# Side-chain replacements in a nanobody against phosphoserine phosphatase

The target is phosphoserine phosphatase from Pseudomonadota: MIIEIGIQVASEYRPDLSDVMRDRYAFAYHITIQNRSPETVTLRRRHWDITDAHGKRQTVEGAGVVGEQPRLLPGQIFEYSSSVILDAPWGEMSGRYLFEIADGSQAWAPIEPFSLKAEFTLQ

The starting nanobody is: EVQLVESGGGLVQPGRSLTLSCAASGFTVGIFHAGWYRQAPGKQRELVAAIFLDVIRYADSVKGRFTISRDNAKNSIYLQMNSLRPEDTALYYCAASGLGFDGLYWGQGTQVTVSS

Modelled complex:
Amino acid sequence: MIIEIGIQVASEYRPDLSDVMRDRYAFAYHITIQNRSPETVTLRRRHWDITDAHGKRQTVEGAGVVGEQPRLLPGQIFEYSSSVILDAPWGEMSGRYLFEIADGSQAWAPIEPFSLKAEFTLQ
Amino acid sequence: EVQLVESGGGLVQPGRSLTLSCAASGFTVGIFHAGWYRQAPGKQRELVAAIFLDVIRYADSVKGRFTISRDNAKNSIYLQMNSLRPEDTALYYCAASGLGFDGLYWGQGTQVTVSS
Repeated sequence: MIIEIGIQVASEYRPDLSDVMRDRYAFAYHITIQNRSPETVTLRRRHWDITDAHGKRQTVEGAGVVGEQPRLLPGQIFEYSSSVILDAPWGEMSGRYLFEIADGSQAWAPIEPFSLKAEFTLQ
Repeated sequence: EVQLVESGGGLVQPGRSLTLSCAASGFTVGIFHAGWYRQAPGKQRELVAAIFLDVIRYADSVKGRFTISRDNAKNSIYLQMNSLRPEDTALYYCAASGLGFDGLYWGQGTQVTVSS
């Protein structure tokens, strides 16, 4: 069985959490996950690949998201938010979530690349 | 070194209230996700309440009864638990993260037991 997971990401630059003079650029990202499969799925692990404008690469791997391993019935949605810091004013994130389906088998759902860009705000 | 220390747990009768406190230290940039999680014997740890920046989320089972709050001046996170029920019995953990893909840091837990 192939799983189908809808993943939407919105990111925002957070100048209030940044320190441009120290090359600290903070971003929040907000994720919506929808189970579009006919089977119940459980999110078990996350994997992130991050590349910044200086070519610095980071990988993040861990169990669940924000301390949870959400169980999603068909059509059900889970939303969460988190943050990332870059040493550069822009970069890119992509990754994947590992889902476990009802029979115990596992499959990765890809997260399409999205940009992180610091925007200069006057005033 | 990051440390989270919970306090305020105890044995209470159903219908009563407790306030849990979590003292946080060692975060260099600040705390951007903070939450309370609980684990009953033989069960998986579950979210109770969380704050991300200004956004608060509660588990459905505690909505209207529990309130999470944060005091940035004291680096403290609180959980006000009202109208306690026997099913709220669990080990309650504080968890928090800073910026930069730090995973959640966890406290050792404080026991809450609701029994008549």

All structures and binding effects here are predictions, and none has been measured.

1. With V29S in the binder's CDR1, is binding tightened or loosened? Greatly loosened, by the look of the prediction. V29 rests against target R24, whereas the serine variant has no reliable binding pose. A small, neutral hydroxyl side chain may offer too little to hold the arginine. The starting design remains the current lead.

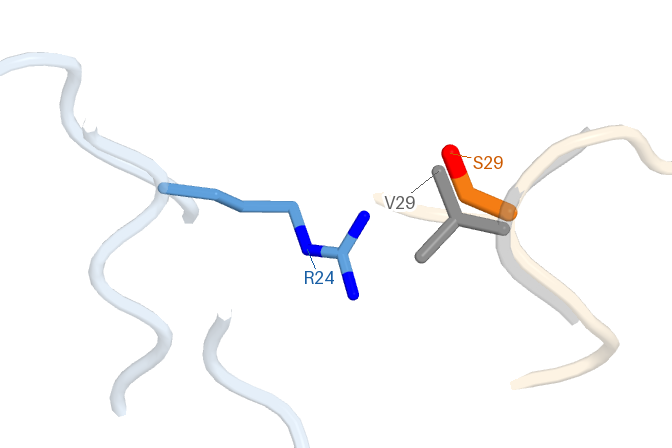
V29S near target R24, with the variant laid onto the earlier pose (old side chain gray, new orange, target blue). Throughout, dashed lines are the polar contacts of just the one model drawn; only those that persist from model to model count as bonds in the text.

2. If F52S+D54E were the only difference from the current lead, would binding remain the same? No, it is predicted to increase, and both CDR2 replacements are kept. F52 covers target A28 and S81 to S83, while S52 only grazes target S81. Binder F32 leaves target L17 and takes over that strand surface. E54, longer than the unengaged aspartate, reaches a salt bridge with target R14. Either change could outweigh binder F101's lost contacts with target I50 and V60.

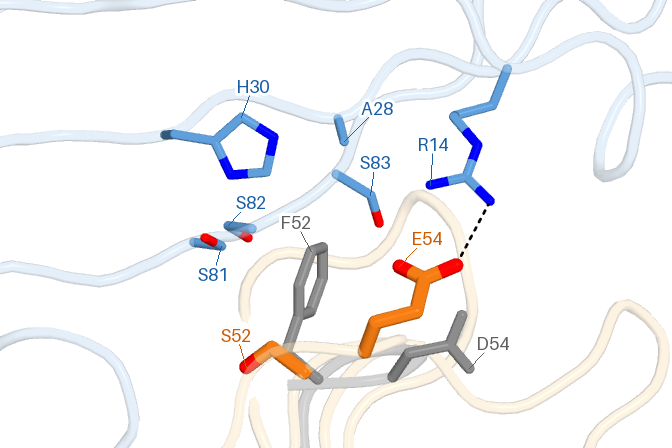
F52S+D54E with target R14, A28, H30 and S81 to S83.

3. Does H33L+L53Q leave the target bound more firmly than the current lead does? No, far less firmly in the model. H33 in CDR1 lies against target V66, and L53 in CDR2 against target R14 and L17. The variant docks differently, with L33 on target R36, S37, P38 and P74, and Q53 brushing target E4. One or both original residues probably help position the binder.

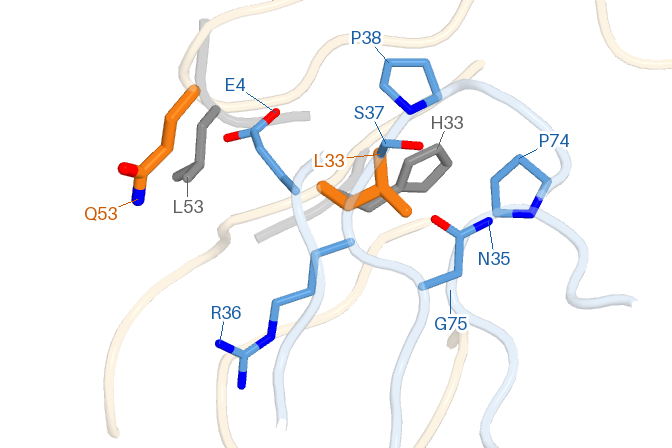
H33L+L53Q near target E4, R36 to P38 and P74, with the old binder laid onto the new pose.

4. Is V29Y+G100R an upgrade? No, more of a predicted sidegrade, so it is not adopted. Y29 keeps target R24 and adds target I85. In CDR3, R100 trades glycine's backbone hydrogen bond to target S83 for packing against target I85 and a salt bridge with target D87. However, it approaches the like-charged target K56, and binder D102 loses contacts, so gains and losses may cancel.

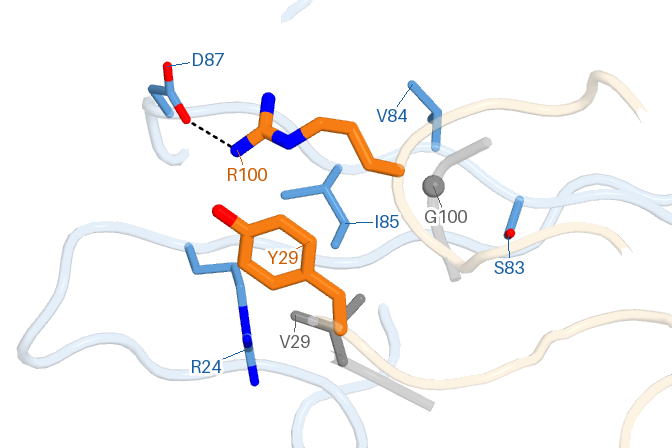
V29Y+G100R with target R24, S83 to I85 and D87.

5. Does H33L+L53I damage binding? It does; predicted binding suffers badly. No dependable pose remains to show what becomes of H33's contact with target V66 or L53's with target R14 and L17. Isoleucine is a mild replacement for leucine and H33L also features in trial 3, so suspicion falls on H33L, though it is not isolated.

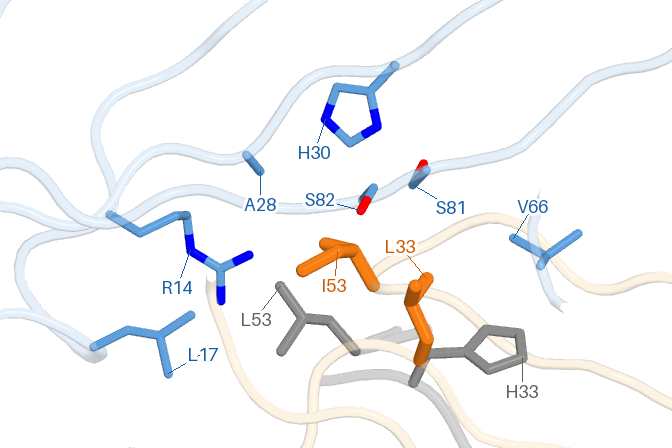
H33L+L53I with target R14, L17, V66 and nearby residues.

6. With F32P+R57L, is binding tightened or loosened? Much loosened, it appears, and the model finds no convincing pose. The current lead has F32 on target A28 and S81 to S83, while R57 in CDR2 pairs with target E68 and leans on target F78. Proline removes the aromatic ring and may distort CDR1, and leucine removes the charge. Either could be costly.

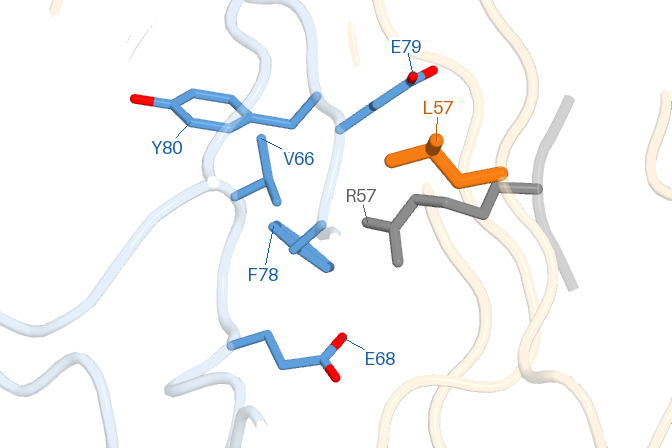
R57L with target V66, E68 and F78 to Y80.

7. If V29D were the only difference, would binding remain the same? No, computed binding increases, and this variant becomes the current lead. Valine's nonpolar contact with target R24 becomes a salt bridge. Matching that positive charge seems worthwhile even though binder E54 loses its bridge to target R14.

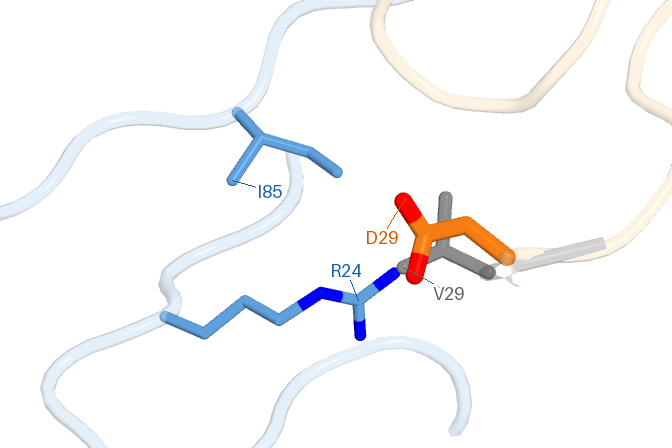
V29D with target R24 and I85.

8. Does H33F+D102E hold the target more firmly? No, the predicted hold is far weaker. F33 still meets target V66. In CDR3, D102 hydrogen-bonds to target Y29 and S82, rests on target V60, and grips target R46 through packing, a salt bridge and a backbone hydrogen bond. E102 retains only the salt bridge and the bond to target Y29, suggesting that the longer acid fits less well, although F33 may also contribute.

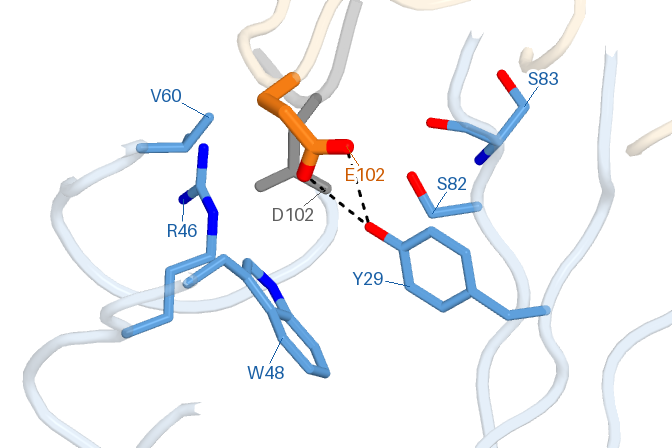
D102E with target Y29, R46, W48, V60, S82 and S83.

9. Is G98L+D102E an upgrade? No, a predicted downgrade. Binder position 98 in CDR3 only skims target S83 with either residue, so leucine adds no evident packing. E102 gains a hydrogen bond to target W48 but loses target S82, target V60 and the backbone bond to target R46. Binder E54 regains its bridge to target R14, apparently without compensating.

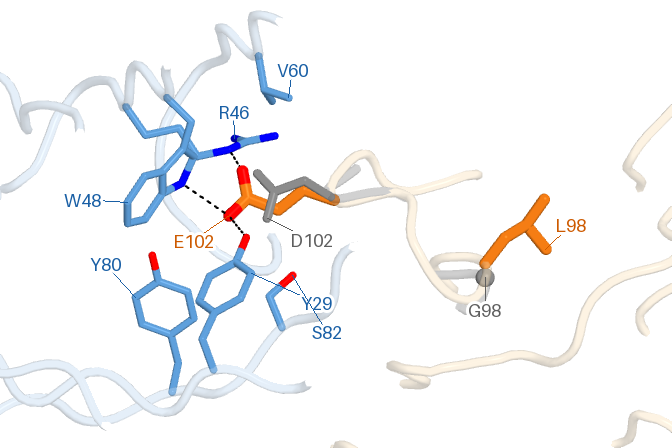
G98L+D102E with target Y29, R46, W48, V60, Y80 and S82.

10. Does H33Y+D102E damage binding? It does; modelled binding suffers severely. Y33 keeps histidine's contact with target V66. E102 keeps most of aspartate's contacts and adds target W48, but again lacks the hydrogen bond to target S82 and the backbone bond to target R46. These modest changes do not fully explain so large a drop.

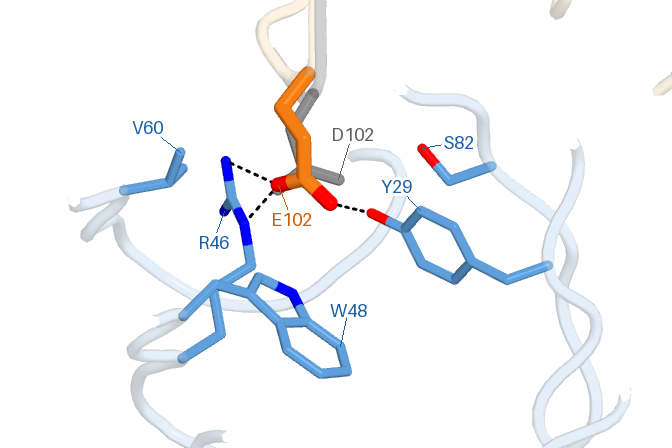
D102E with target Y29, R46, W48, V60 and S82.

11. With D102E alone, is binding tightened or loosened? Loosened, according to the prediction. The salt bridge with target R46 survives, as does packing against it and target V60, but the hydrogen bonds to target Y29 and S82 and the backbone bond disappear. Since the charge is unchanged, aspartate's shorter reach probably matters. The drop is smaller than in trials 8 and 10, implying that the larger rings at binder position 33 add a penalty of their own.

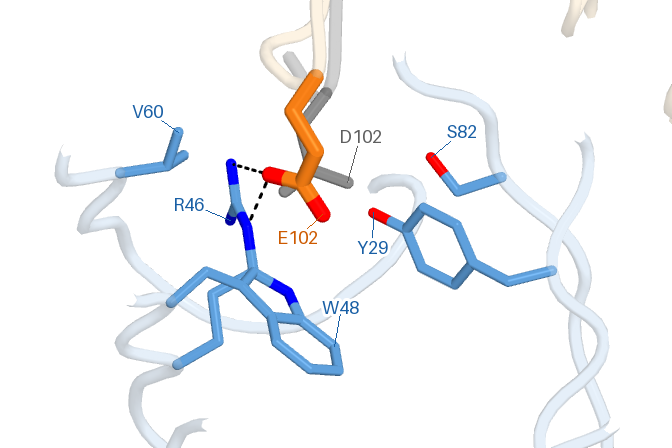
D102E among target Y29, R46, W48, V60 and S82.

12. If G30I+S52F were the only difference, would binding remain the same? No, it is expected to decrease. I30 in CDR1 reaches target L17, where glycine has no steady partner. The restored F52 settles on target V66 instead of its former patch around target S81. Binder E54, R57 and D102 also gain polar contacts, so the contacts leave this decline unexplained.

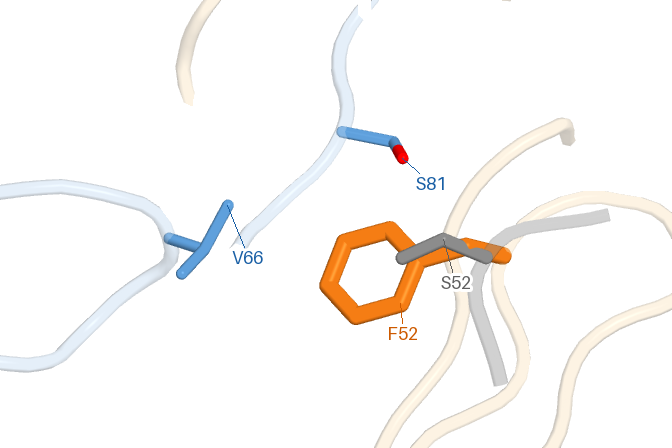
S52F with target V66 and S81.

13. Does L104P leave the target bound more firmly? No, far less firmly, the model predicts. L104 in CDR3 presses against target V66, while proline makes no lasting contact. Binder F101 gains nonpolar contacts, but binder D102 loses its bond to target Y29 and its packing and salt bridge with target R46. Proline's constrained backbone may reshape the loop, spreading the harm beyond one position.

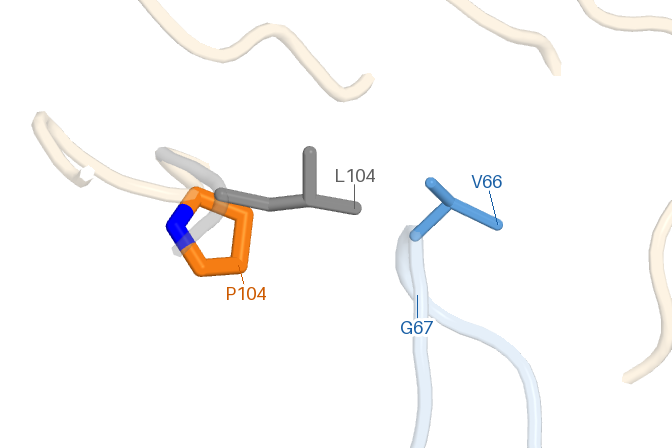
L104P with target V66 and G67.

14. Is G98E+G103D an upgrade? Yes, a predicted upgrade, and both replacements join the current lead. G103 in CDR3 scarcely reaches target R46, but D103 forms a salt bridge with it alongside binder D102. E98, like glycine, only grazes target S83, and binder E54 recovers its bridge to target R14. A second acid at target R46 is a plausible cause, though neither replacement is tested alone.

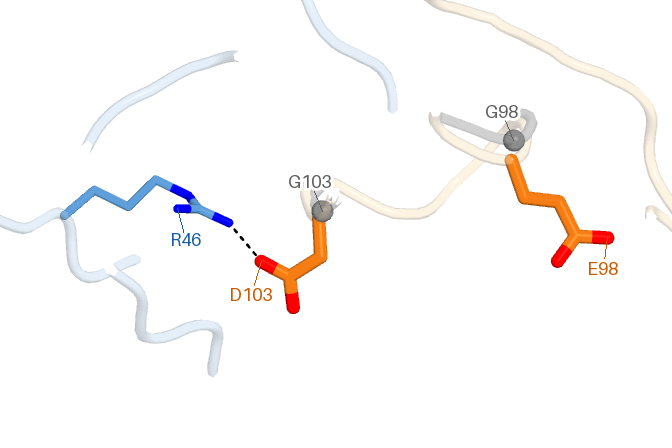
G98E+G103D with target R46.

15. Does R57Y damage binding? It does; predicted binding suffers. R57 forms a salt bridge with target E68, whereas tyrosine finds no steady partner. A neutral ring apparently cannot stand in for a long, positive side chain beside this acidic loop residue.

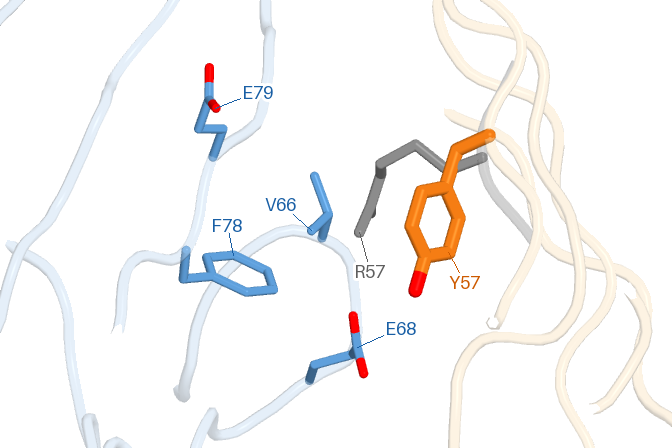
R57Y with target V66, E68, F78 and E79.

16. With H33W+G100R, is binding tightened or loosened? Sharply loosened in the prediction, with no trustworthy pose. In the current lead, H33 meets target V66 and the G100 backbone bonds to target S83. G100R is tolerated in trial 4, albeit in a different setting, so the bulky tryptophan is the likelier culprit.

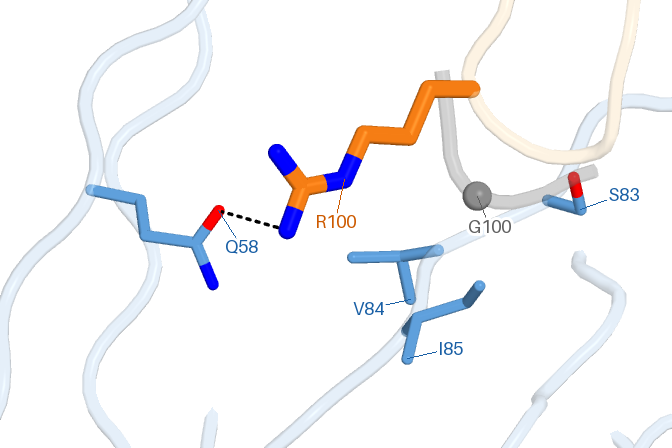
G100R with target Q58 and S83 to I85.

17. If D29Q+D102W were the only difference, would binding remain the same? No, modelled binding decreases. Q29 hydrogen-bonds to target R24 in place of the salt bridge. W102 keeps a bond to target Y29 and lies on target I50, V60 and V84, but gives up target R46 and S82. Binder W106 also slips off target G67. Added nonpolar packing seems not to repay the lost charge pairs.

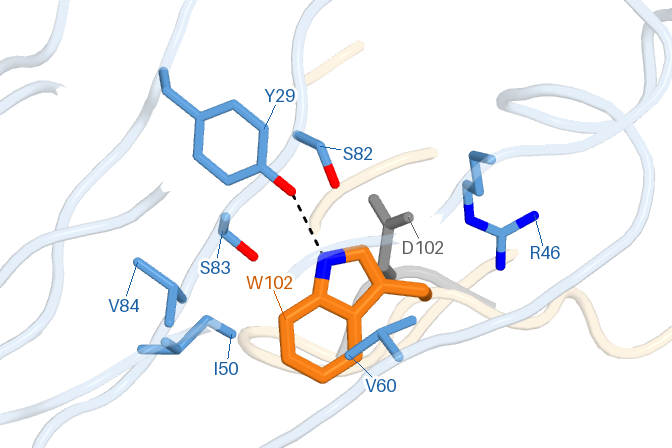
D102W with target Y29, R46, I50, V60 and S82 to V84.

18. Does L99K+D102Y hold the target more firmly than the current lead does? No, predicted binding is much weaker. L99 in CDR3 spans target L17 and I85, while lysine keeps only the former. Y102 retains just target V60, shedding aspartate's entire polar network. A charge on a nonpolar patch and a missing acid at target R46 could both contribute.

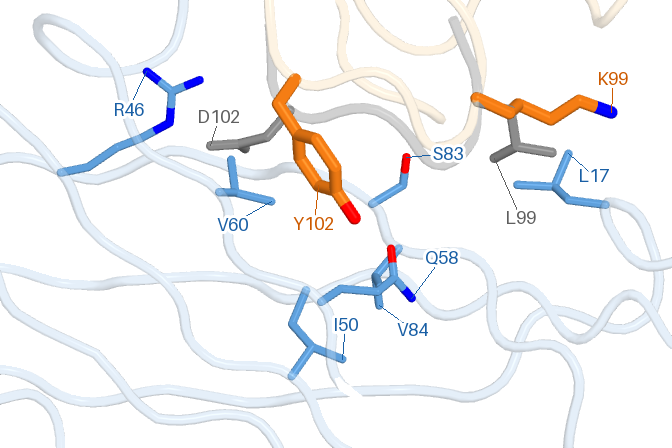
L99K+D102Y with target L17, R46, V60 and nearby residues.

19. Is F101G an upgrade? No, a sidegrade in the model, so the current lead keeps F101. Phenylalanine and glycine alike make only glancing contact with target S82 and S83. This CDR3 ring sits on a nonpolar patch in the starting design, but now appears to contribute little.

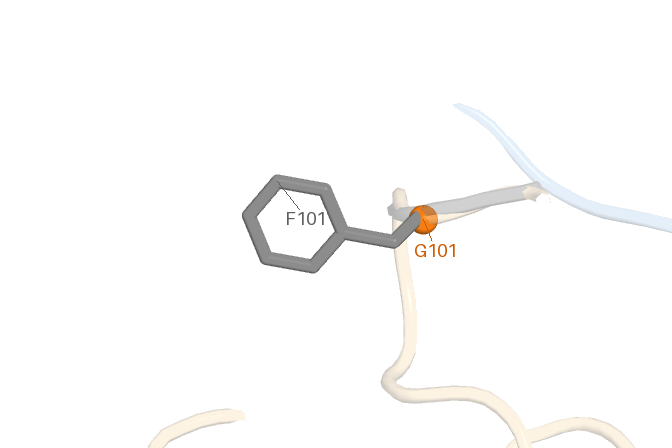
F101G, with no target residue close enough to draw.

The best design overall carries V29D+F52S+D54E+G98E+G103D and is predicted to bind far better than the start, with a confidently modelled interface.

Its sequence is: EVQLVESGGGLVQPGRSLTLSCAASGFTDGIFHAGWYRQAPGKQRELVAAISLEVIRYADSVKGRFTISRDNAKNSIYLQMNSLRPEDTALYYCAASELGFDDLYWGQGTQVTVSS

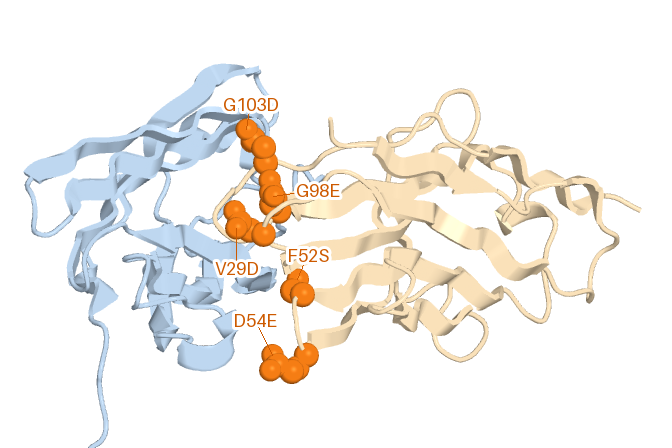
The final complex, with the target pale blue, the binder pale orange and side chains that differ from the start as orange spheres.

The predictions favor a binder that complements this target's charges. Binder D29 pairs with target R24, binder E54 with target R14, binder D102 and D103 with target R46, and binder R57 with target E68. Length appears to matter too: at binder position 102, aspartate supports hydrogen bonds that glutamate does not fully reproduce.

Around these pairs, the favored design places aromatic F32 on target A28 and S81 to S83, nonpolar L53 and L99 on target L17, and the G100 backbone at target S83. Binder H33 and L104, with framework Y37, L47 and W106, hold the target's V66 to E68 loop. Small side chains suffice at binder positions 52 and 101.

In the binder, the predictions argue against serine at 29, proline at 104 and neutral replacements at 57 or 102. Every variant that replaces H33 also fares far worse, though always alongside another change. Extra contacts alone do not ensure better predicted binding, so bulk is best avoided where it costs a charge pair or a well-placed hydrogen bond.